# A nanobody against a putative Se/S carrier protein-like domain

## The starting interface

The starting design was a 114-residue nanobody, set against strands and neighbouring loops of a putative Se/S carrier protein-like domain-containing protein from Clostridiaceae.

Target sequence: MEKEFHVITFESTHYAIMIEKKLKGKYNVQTIPTPREITASCGLSIMFQNQELDEIIQELINLEVDKNMFDIYKIVKTDKGKKAEQINWR

Starting nanobody: QVQLVETGGGLVQPGGSLRLSCTASGFISSSNAMTWYRQAPGKQRELVAVIVAELDFDNYTDSVRGRFTISRDNTKNMVYLQMNSLKPEDTAVYYCNVENNDSWGQGTQVTVSS

The two are predicted to dock like this:
Amino acid sequence: MEKEFHVITFESTHYAIMIEKKLKGKYNVQTIPTPREITASCGLSIMFQNQELDEIIQELINLEVDKNMFDIYKIVKTDKGKKAEQINWR
Amino acid sequence: QVQLVETGGGLVQPGGSLRLSCTASGFISSSNAMTWYRQAPGKQRELVAVIVAELDFDNYTDSVRGRFTISRDNTKNMVYLQMNSLKPEDTAVYYCNVENNDSWGQGTQVTVSS
Repeated sequence: MEKEFHVITFESTHYAIMIEKKLKGKYNVQTIPTPREITASCGLSIMFQNQELDEIIQELINLEVDKNMFDIYKIVKTDKGKKAEQINWR
Repeated sequence: QVQLVETGGGLVQPGGSLRLSCTASGFISSSNAMTWYRQAPGKQRELVAVIVAELDFDNYTDSVRGRFTISRDNTKNMVYLQMNSLKPEDTAVYYCNVENNDSWGQGTQVTVSS
């Protein structure tokens, strides 16, 4: 059976900390080590589940910061491993 | 807020094993992430491992991957960290926590020394 969730990846630890602080308390988020399937400059990512995707995207759009500092990936876990698909959210 | 109690730490030789336990004071949904952290003297607290039981997902920081295993027993409201092939650099106070919880337990000391 297939399992999936989303992660936000960052170009720097500064943005990881800023976004964690923005989202914590409003949404169910968890900072995790960046999954190995993703190449990112920062080794920390923020995990959240699918039902919060649209609201979290809106939060990121509303930030007046260079959107190239963030990416969103969908992680799909199967019996054979994990794969990551970048989400077009901008 | 959930209270966490960590146990299972101790003094072991390099190459040894320990199993840490974490007991939570209240209900924790299988959809909630549970995480182990550690803090070595003079360093900031760092992520070690995360588990989300409902997603069948567990992940580890690179320095422990292949040596540590996080697991959860939802029936006992407990999380474990099985630590194998321990190294001196694993020496730290280990803490567990749950998604969106601001309270911390006292932690459990792990010391790896010959």

Every structure and binding outcome here was computed, and none was measured. Residues are numbered sequentially along each chain, without an antibody numbering scheme.

The binder's framework Leu47 and CDR2 residues Val50, Val52, Leu55 and Phe57 covered a largely nonpolar patch formed by the target's Phe5, Thr31, Ile32, Pro33 and Met47. CDR1 lay over the target's Gln30, and CDR3 reached its Lys24 and Asn28. The binder's Asp56, Asp62 and Asp102 formed salt bridges with the target's Lys77, Arg36 and Lys24, respectively.

## The CDR3 edge

Trial 1 made p.Asn100Ser, replacing a residue hydrogen-bonded to the target's Asn28. The sequence was predicted to bind about as tightly as before, and the start remained the running best. Serine bonded to the target's Gln30 and, through a backbone hydrogen bond, to Lys24, while the binder's Ser31 lost its bond to the target's Gln49. Gains and losses apparently balanced.

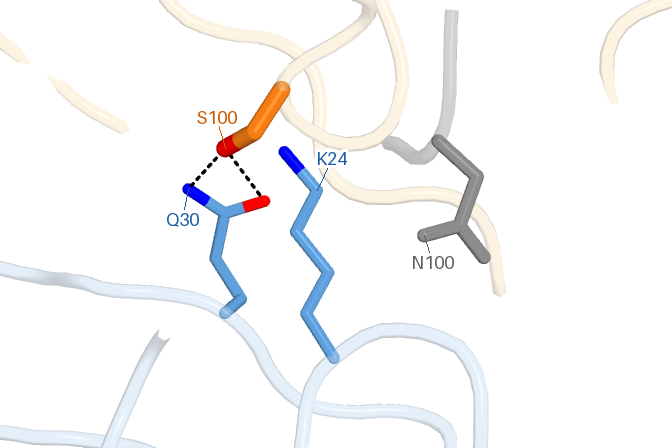
p.Asn100Ser near the target's Lys24 and Gln30, with the old binder laid onto the new pose, the old side chain gray, the new one orange and target residues blue. Here and below, any dashes link polar atoms that lie close in one sampled model; the text counts only contacts that most of the models share.

Trial 2 replaced the same partner of the target's Asn28 through p.Asn100His. The variant's predicted affinity sank below the running best. No reliable pose emerged, but a rigid ring may have fitted less readily than a small polar group.

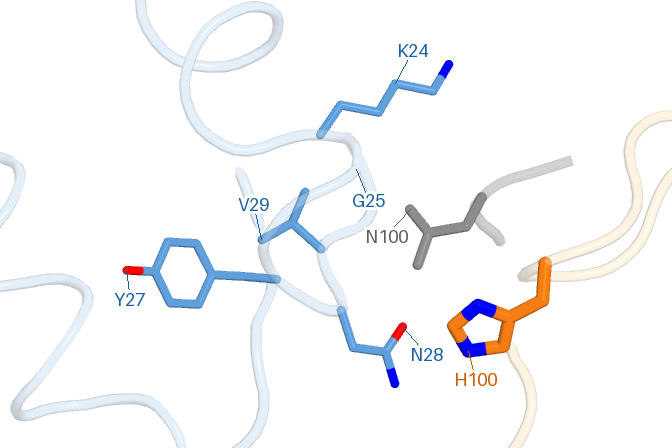
p.Asn100His near the target's Lys24, Tyr27 and Asn28.

In trial 3, p.Glu99Leu changed a residue that only grazed the target's Asn28, Val29 and Gln30. Severe impairment of binding was predicted. The complex was too uncertain to read, though leucine would have offered no hydrogen-bonding group to the nearby amides.

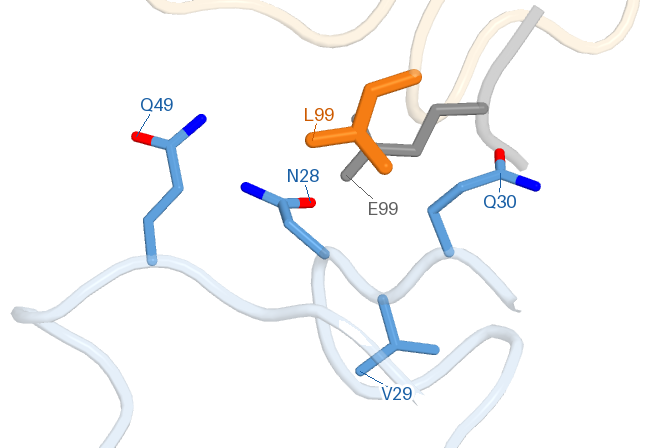
p.Glu99Leu beside the target's Asn28, Val29 and Gln30.

## Along the target's Gln30 to Pro33

Trial 4 introduced p.Asn59Lys in CDR2, where asparagine hydrogen-bonded to the backbone of the target's Pro33. The variant was computed to be a far worse binder than the running best, and its placement was unresolved. Lysine was probably too long to reproduce that close bond.

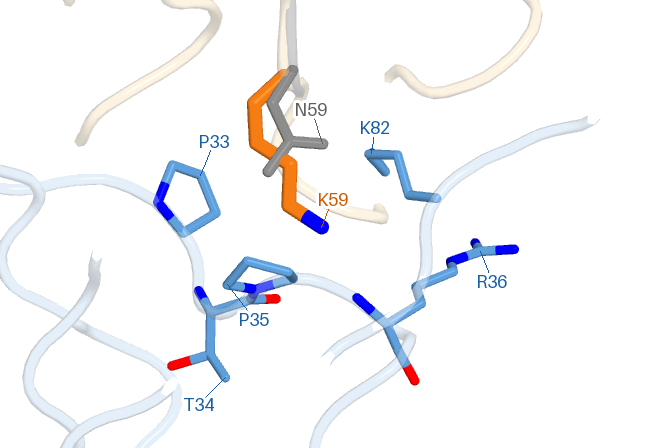
p.Asn59Lys laid onto the earlier design's pose, near the target's Pro33, Thr34 and Arg36.

Trial 5 made p.Ala33Thr in CDR1, where alanine rested against the target's Gln30. This binder was expected to stick less well than the running best. Its pose was uncertain, but even a small branched side chain may have crowded the contact.

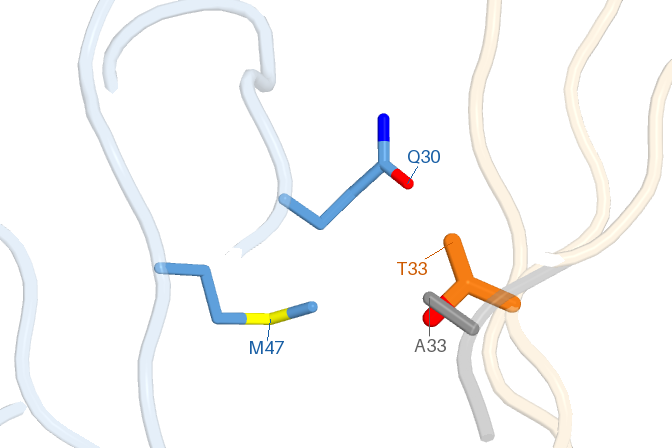
p.Ala33Thr with the target's Gln30 and Met47.

Trial 6 put p.Ala33Leu at the same contact with the target's Gln30. The change was predicted to hurt binding badly, and it yielded no dependable structure. A greater penalty for a larger residue suggested a shortage of room.

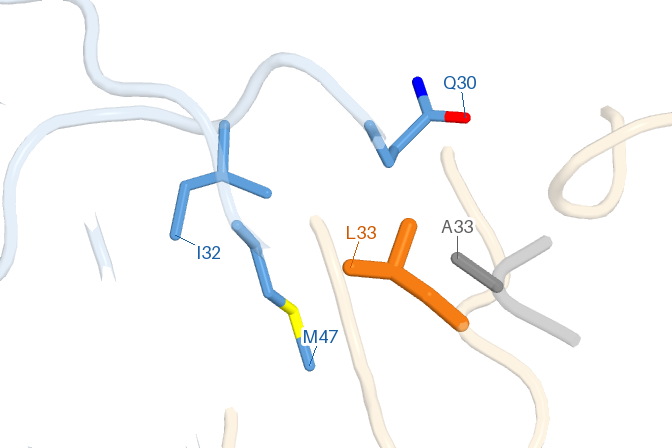
p.Ala33Leu with the target's Gln30, Ile32 and Met47.

Trial 7 tested p.Thr35His at a CDR1 position in light contact with the target's Gln30. The sequence was predicted to bind more loosely and could not be placed with confidence. So faint an original contact explained little, although the ring may have been too bulky.

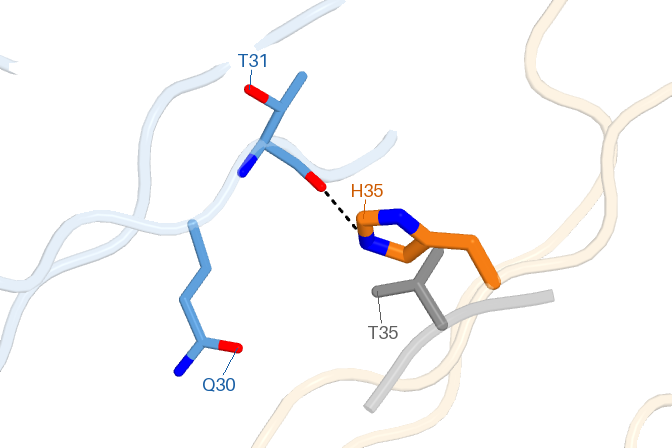
p.Thr35His near the target's Gln30 and Thr31.

Trial 8 returned to the alanine against the target's Gln30 with p.Ala33Lys. Predicted affinity sank far below the running best, with no trustworthy pose. Polar, nonpolar and charged replacements had now all fared worse, pointing to size as the likely constraint.

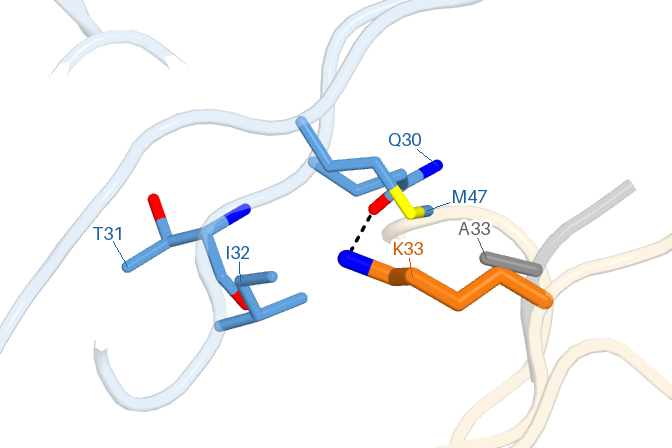
p.Ala33Lys among the target's Gln30, Thr31, Ile32 and Met47.

## The polar contacts at the target's Asn28 and Gln30

In trial 9, p.Asn100Val removed the CDR3 amide bonded to the target's Asn28. Impaired binding was predicted, and the geometry remained unsettled. Valine is compact but, unlike asparagine or serine, lacks the polar group this site seemed to prefer.

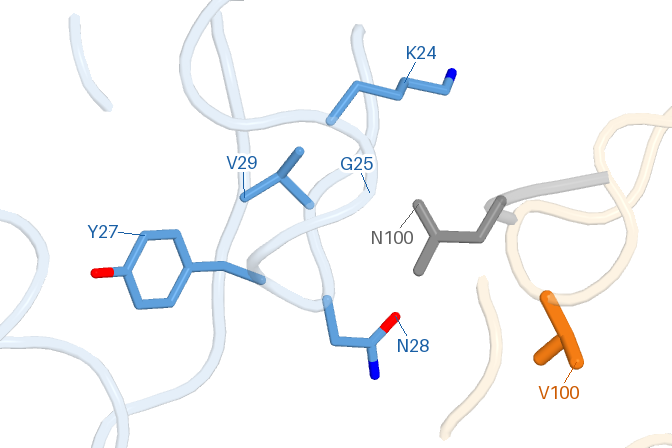
p.Asn100Val near the target's Lys24, Asn28 and Val29.

Trial 10 made p.Thr35Asp, again replacing the threonine that brushed the target's Gln30. The variant was modelled as a much worse binder than the running best, without a credible pose. Burying a charge may have been costly, or both replacements for threonine may have disturbed the nanobody's own packing.

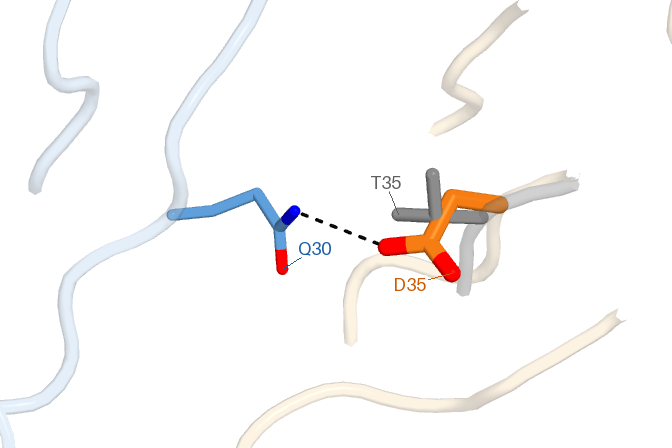
p.Thr35Asp beside the target's Gln30.

## CDR2 over the nonpolar patch

Trial 11 introduced p.Phe57Trp, where phenylalanine nestled against the target's Phe5, Ile32 and Met47. This binder was expected to stick less well than the running best. Its contacts could not be assigned, but a fused double ring perhaps exceeded the available space.

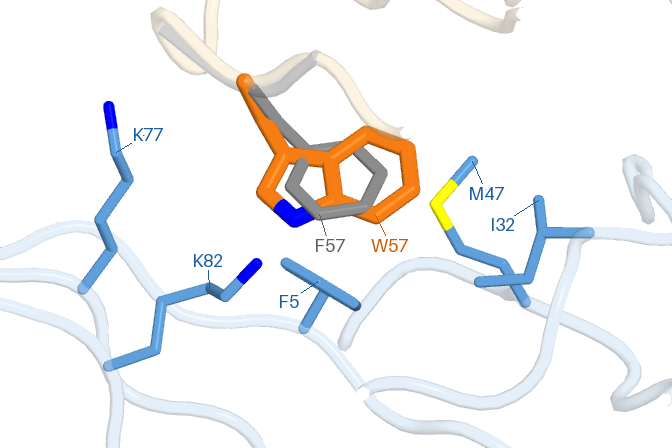
p.Phe57Trp laid onto the earlier design's pose, near the target's Phe5, Ile32 and Met47.

Trial 12 made p.Val50Ala, shortening a side chain that lay against the target's Ile32. The change was predicted to hurt binding and left the pose in doubt. Losing valine's branches probably opened a gap in the hydrophobic packing.

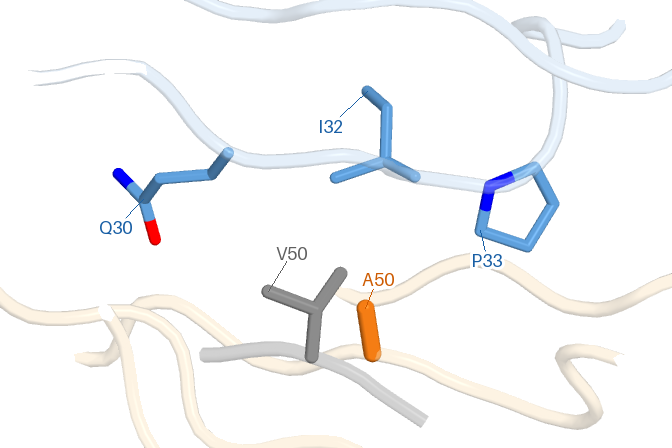
p.Val50Ala near the target's Ile32 and Pro33.

Trial 13 used p.Asn59Tyr to replace the amide bonded to the backbone of the target's Pro33. The sequence was predicted to bind far more loosely, with no convincing arrangement of the complex. Like lysine, tyrosine probably could not place a hydrogen-bond donor at such short range.

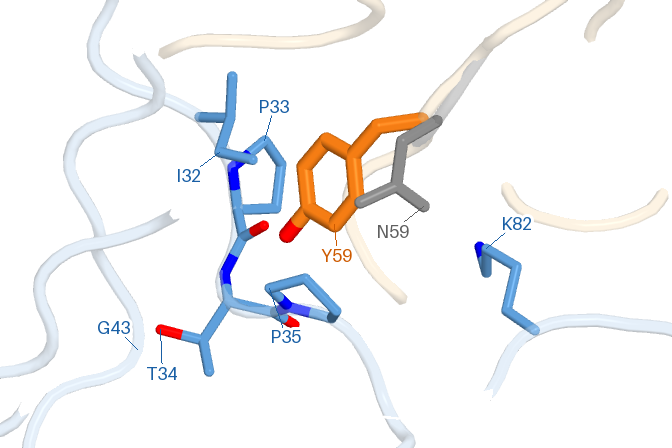
p.Asn59Tyr laid onto the earlier design's pose, near the target's Ile32, Pro33 and Thr34.

## The rim and centre of the interface

Trial 14 made p.Asp56Trp in CDR2, where aspartate had a salt bridge and a backbone hydrogen bond with the target's Lys77. Predicted affinity rose, and the variant became the running best. Tryptophan lay against the target's Met1, Lys3, Lys77 and Thr78, and the binder's Glu54 gained a salt bridge with Lys3. Lysines have long hydrocarbon stems, and covering them plausibly helped repay the lost ion pair.

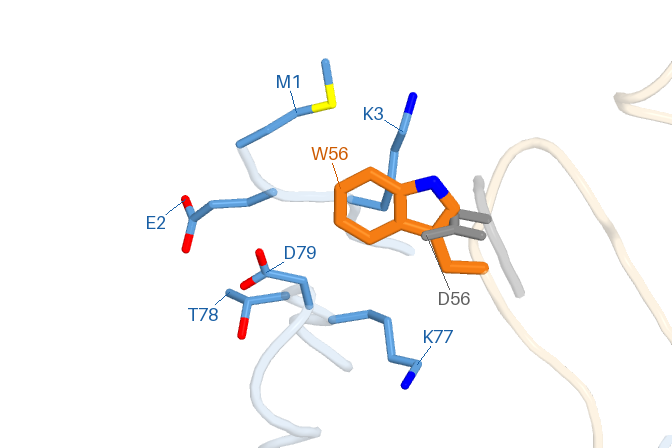
p.Asp56Trp among the target's Met1, Lys3, Lys77 and Thr78.

Trial 15 added p.Glu99Gln at the CDR3 position that skimmed the target's Asn28 and Gln30. Enhanced binding was predicted, and this became the running best, carrying both substitutions. Glutamine hydrogen-bonded to the target's Asn28. Together with the leucine result, this suggested a site suited to a polar but uncharged group, able to donate as well as accept hydrogen bonds.

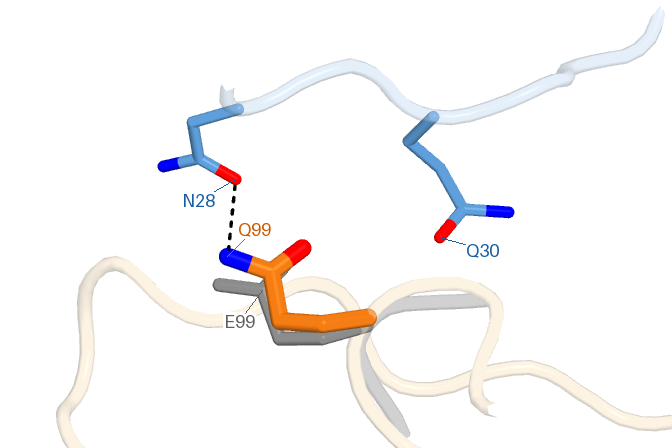
p.Glu99Gln with the target's Asn28 and Gln30.

Trial 16 tested p.Phe57Tyr on the ring contacting the target's Phe5, Ile32 and Met47. The variant was computed to be about as good a binder as the running best and was not retained. Tyrosine kept the target's Phe5 and Ile32 but lost Met47. A single ring apparently sufficed, with no net benefit from the hydroxyl.

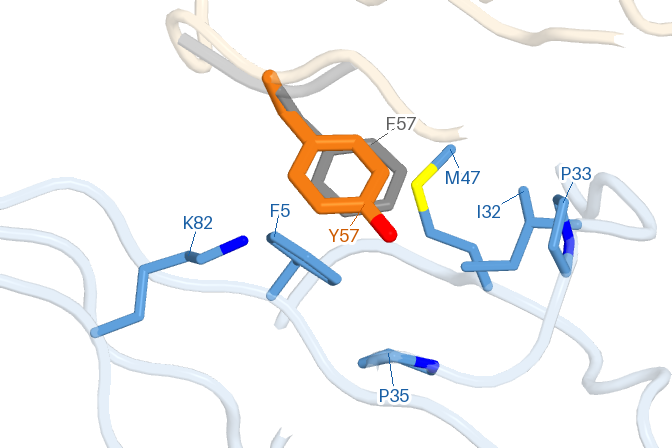
p.Phe57Tyr near the target's Phe5, Ile32 and Met47.

Trial 17 made p.Trp56Glu, replacing the ring that in the running best lay on the target's Met1, Lys3 and Lys77. This binder was expected to stick about equally well, so tryptophan stayed. Glutamate still rested against both lysines. Reaching them therefore seemed more important than aromaticity, although opposite charge may also have compensated for the smaller surface.

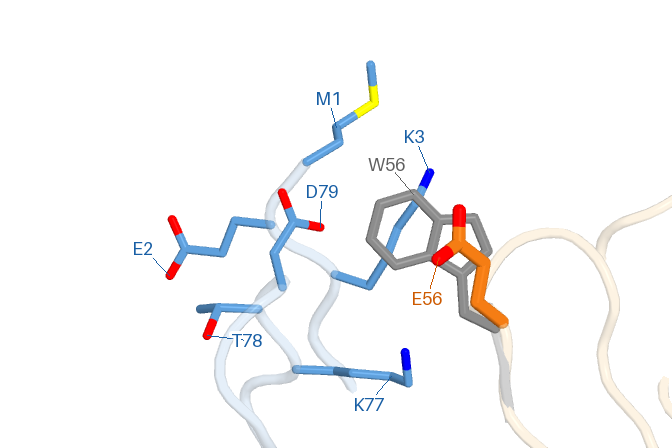
p.Trp56Glu near the target's Met1, Lys3 and Lys77.

## The CDR3 and CDR1 loops

Trial 18 repeated p.Asn100Ser in the running best, where asparagine now hydrogen-bonded to the target's Glu20 and made backbone bonds with Lys24 and Gln30. The change was predicted to hurt binding and was dropped. Serine held no persistent contact, and the binder's Asp102 lost its salt bridge with the target's Lys24. The once neutral substitution probably cost more because asparagine had become better connected.

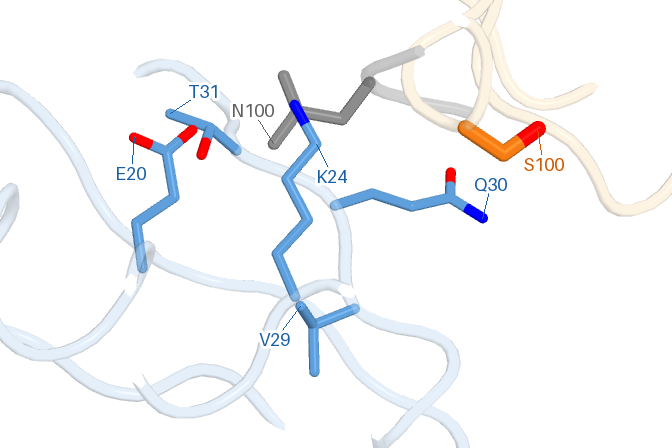
p.Asn100Ser near the target's Glu20, Lys24 and Gln30.

Trial 19 introduced p.Asn32Leu at a CDR1 residue with no stable target contact. The sequence was predicted to bind more tightly and became the running best. Leucine made no lasting contact either, though the binder's Phe57 gained packing against the target's Lys82. The contacts did not clearly explain the gain, which may have come indirectly through loop shape.

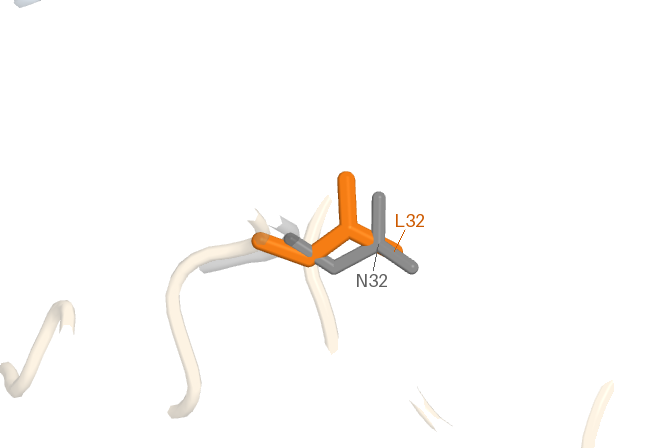
p.Asn32Leu, with no target residue close enough to be drawn.

## What the target asks of a binder

The best design overall was p.Asn32Leu + p.Asp56Trp + p.Glu99Gln. It had a confidently modelled interface and was predicted to bind far better than the start.

Final nanobody: QVQLVETGGGLVQPGGSLRLSCTASGFISSSLAMTWYRQAPGKQRELVAVIVAELWFDNYTDSVRGRFTISRDNTKNMVYLQMNSLKPEDTAVYYCNVQNNDSWGQGTQVTVSS

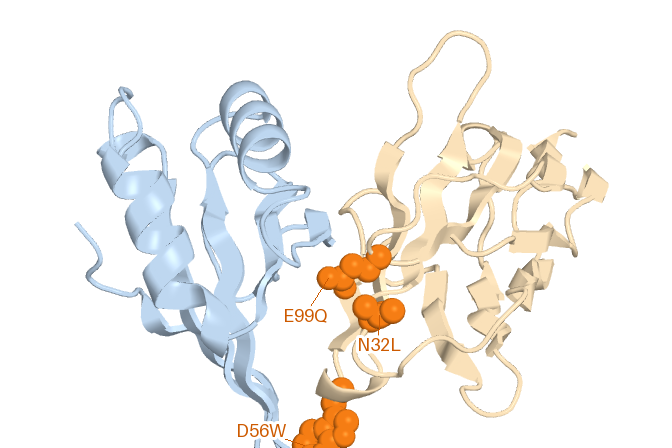
The whole final complex, with the target pale blue, the binder pale orange and side chains that differ from the start as orange spheres.

The predictions favored a closely fitted nonpolar centre, with the binder's Leu47, Val50, Val52, Leu55 and Phe57 covering the target's Phe5, Ile32, Pro33 and Met47. Of those tested, position 50 preferred valine's bulk, and position 57 a single aromatic ring. Beside them, the binder did best with a small Ala33 and with Thr35 near the target's Gln30, and with the short amide of Asn59 at the backbone of the target's Pro33 and Thr34.

At the edges, the predictions favored neutral amides at binder positions 99 and 100, near the target's Asn28, and a side chain at 56 long enough to lie against the target's Lys3 and Lys77, whether tryptophan or glutamate. Leucine at binder position 32 was favored without a direct contact. The binder changes to avoid were enlarging residues 33 or 59, shrinking 50, placing tryptophan at 57 or histidine or aspartate at 35, and giving up the polar groups at 99 and 100.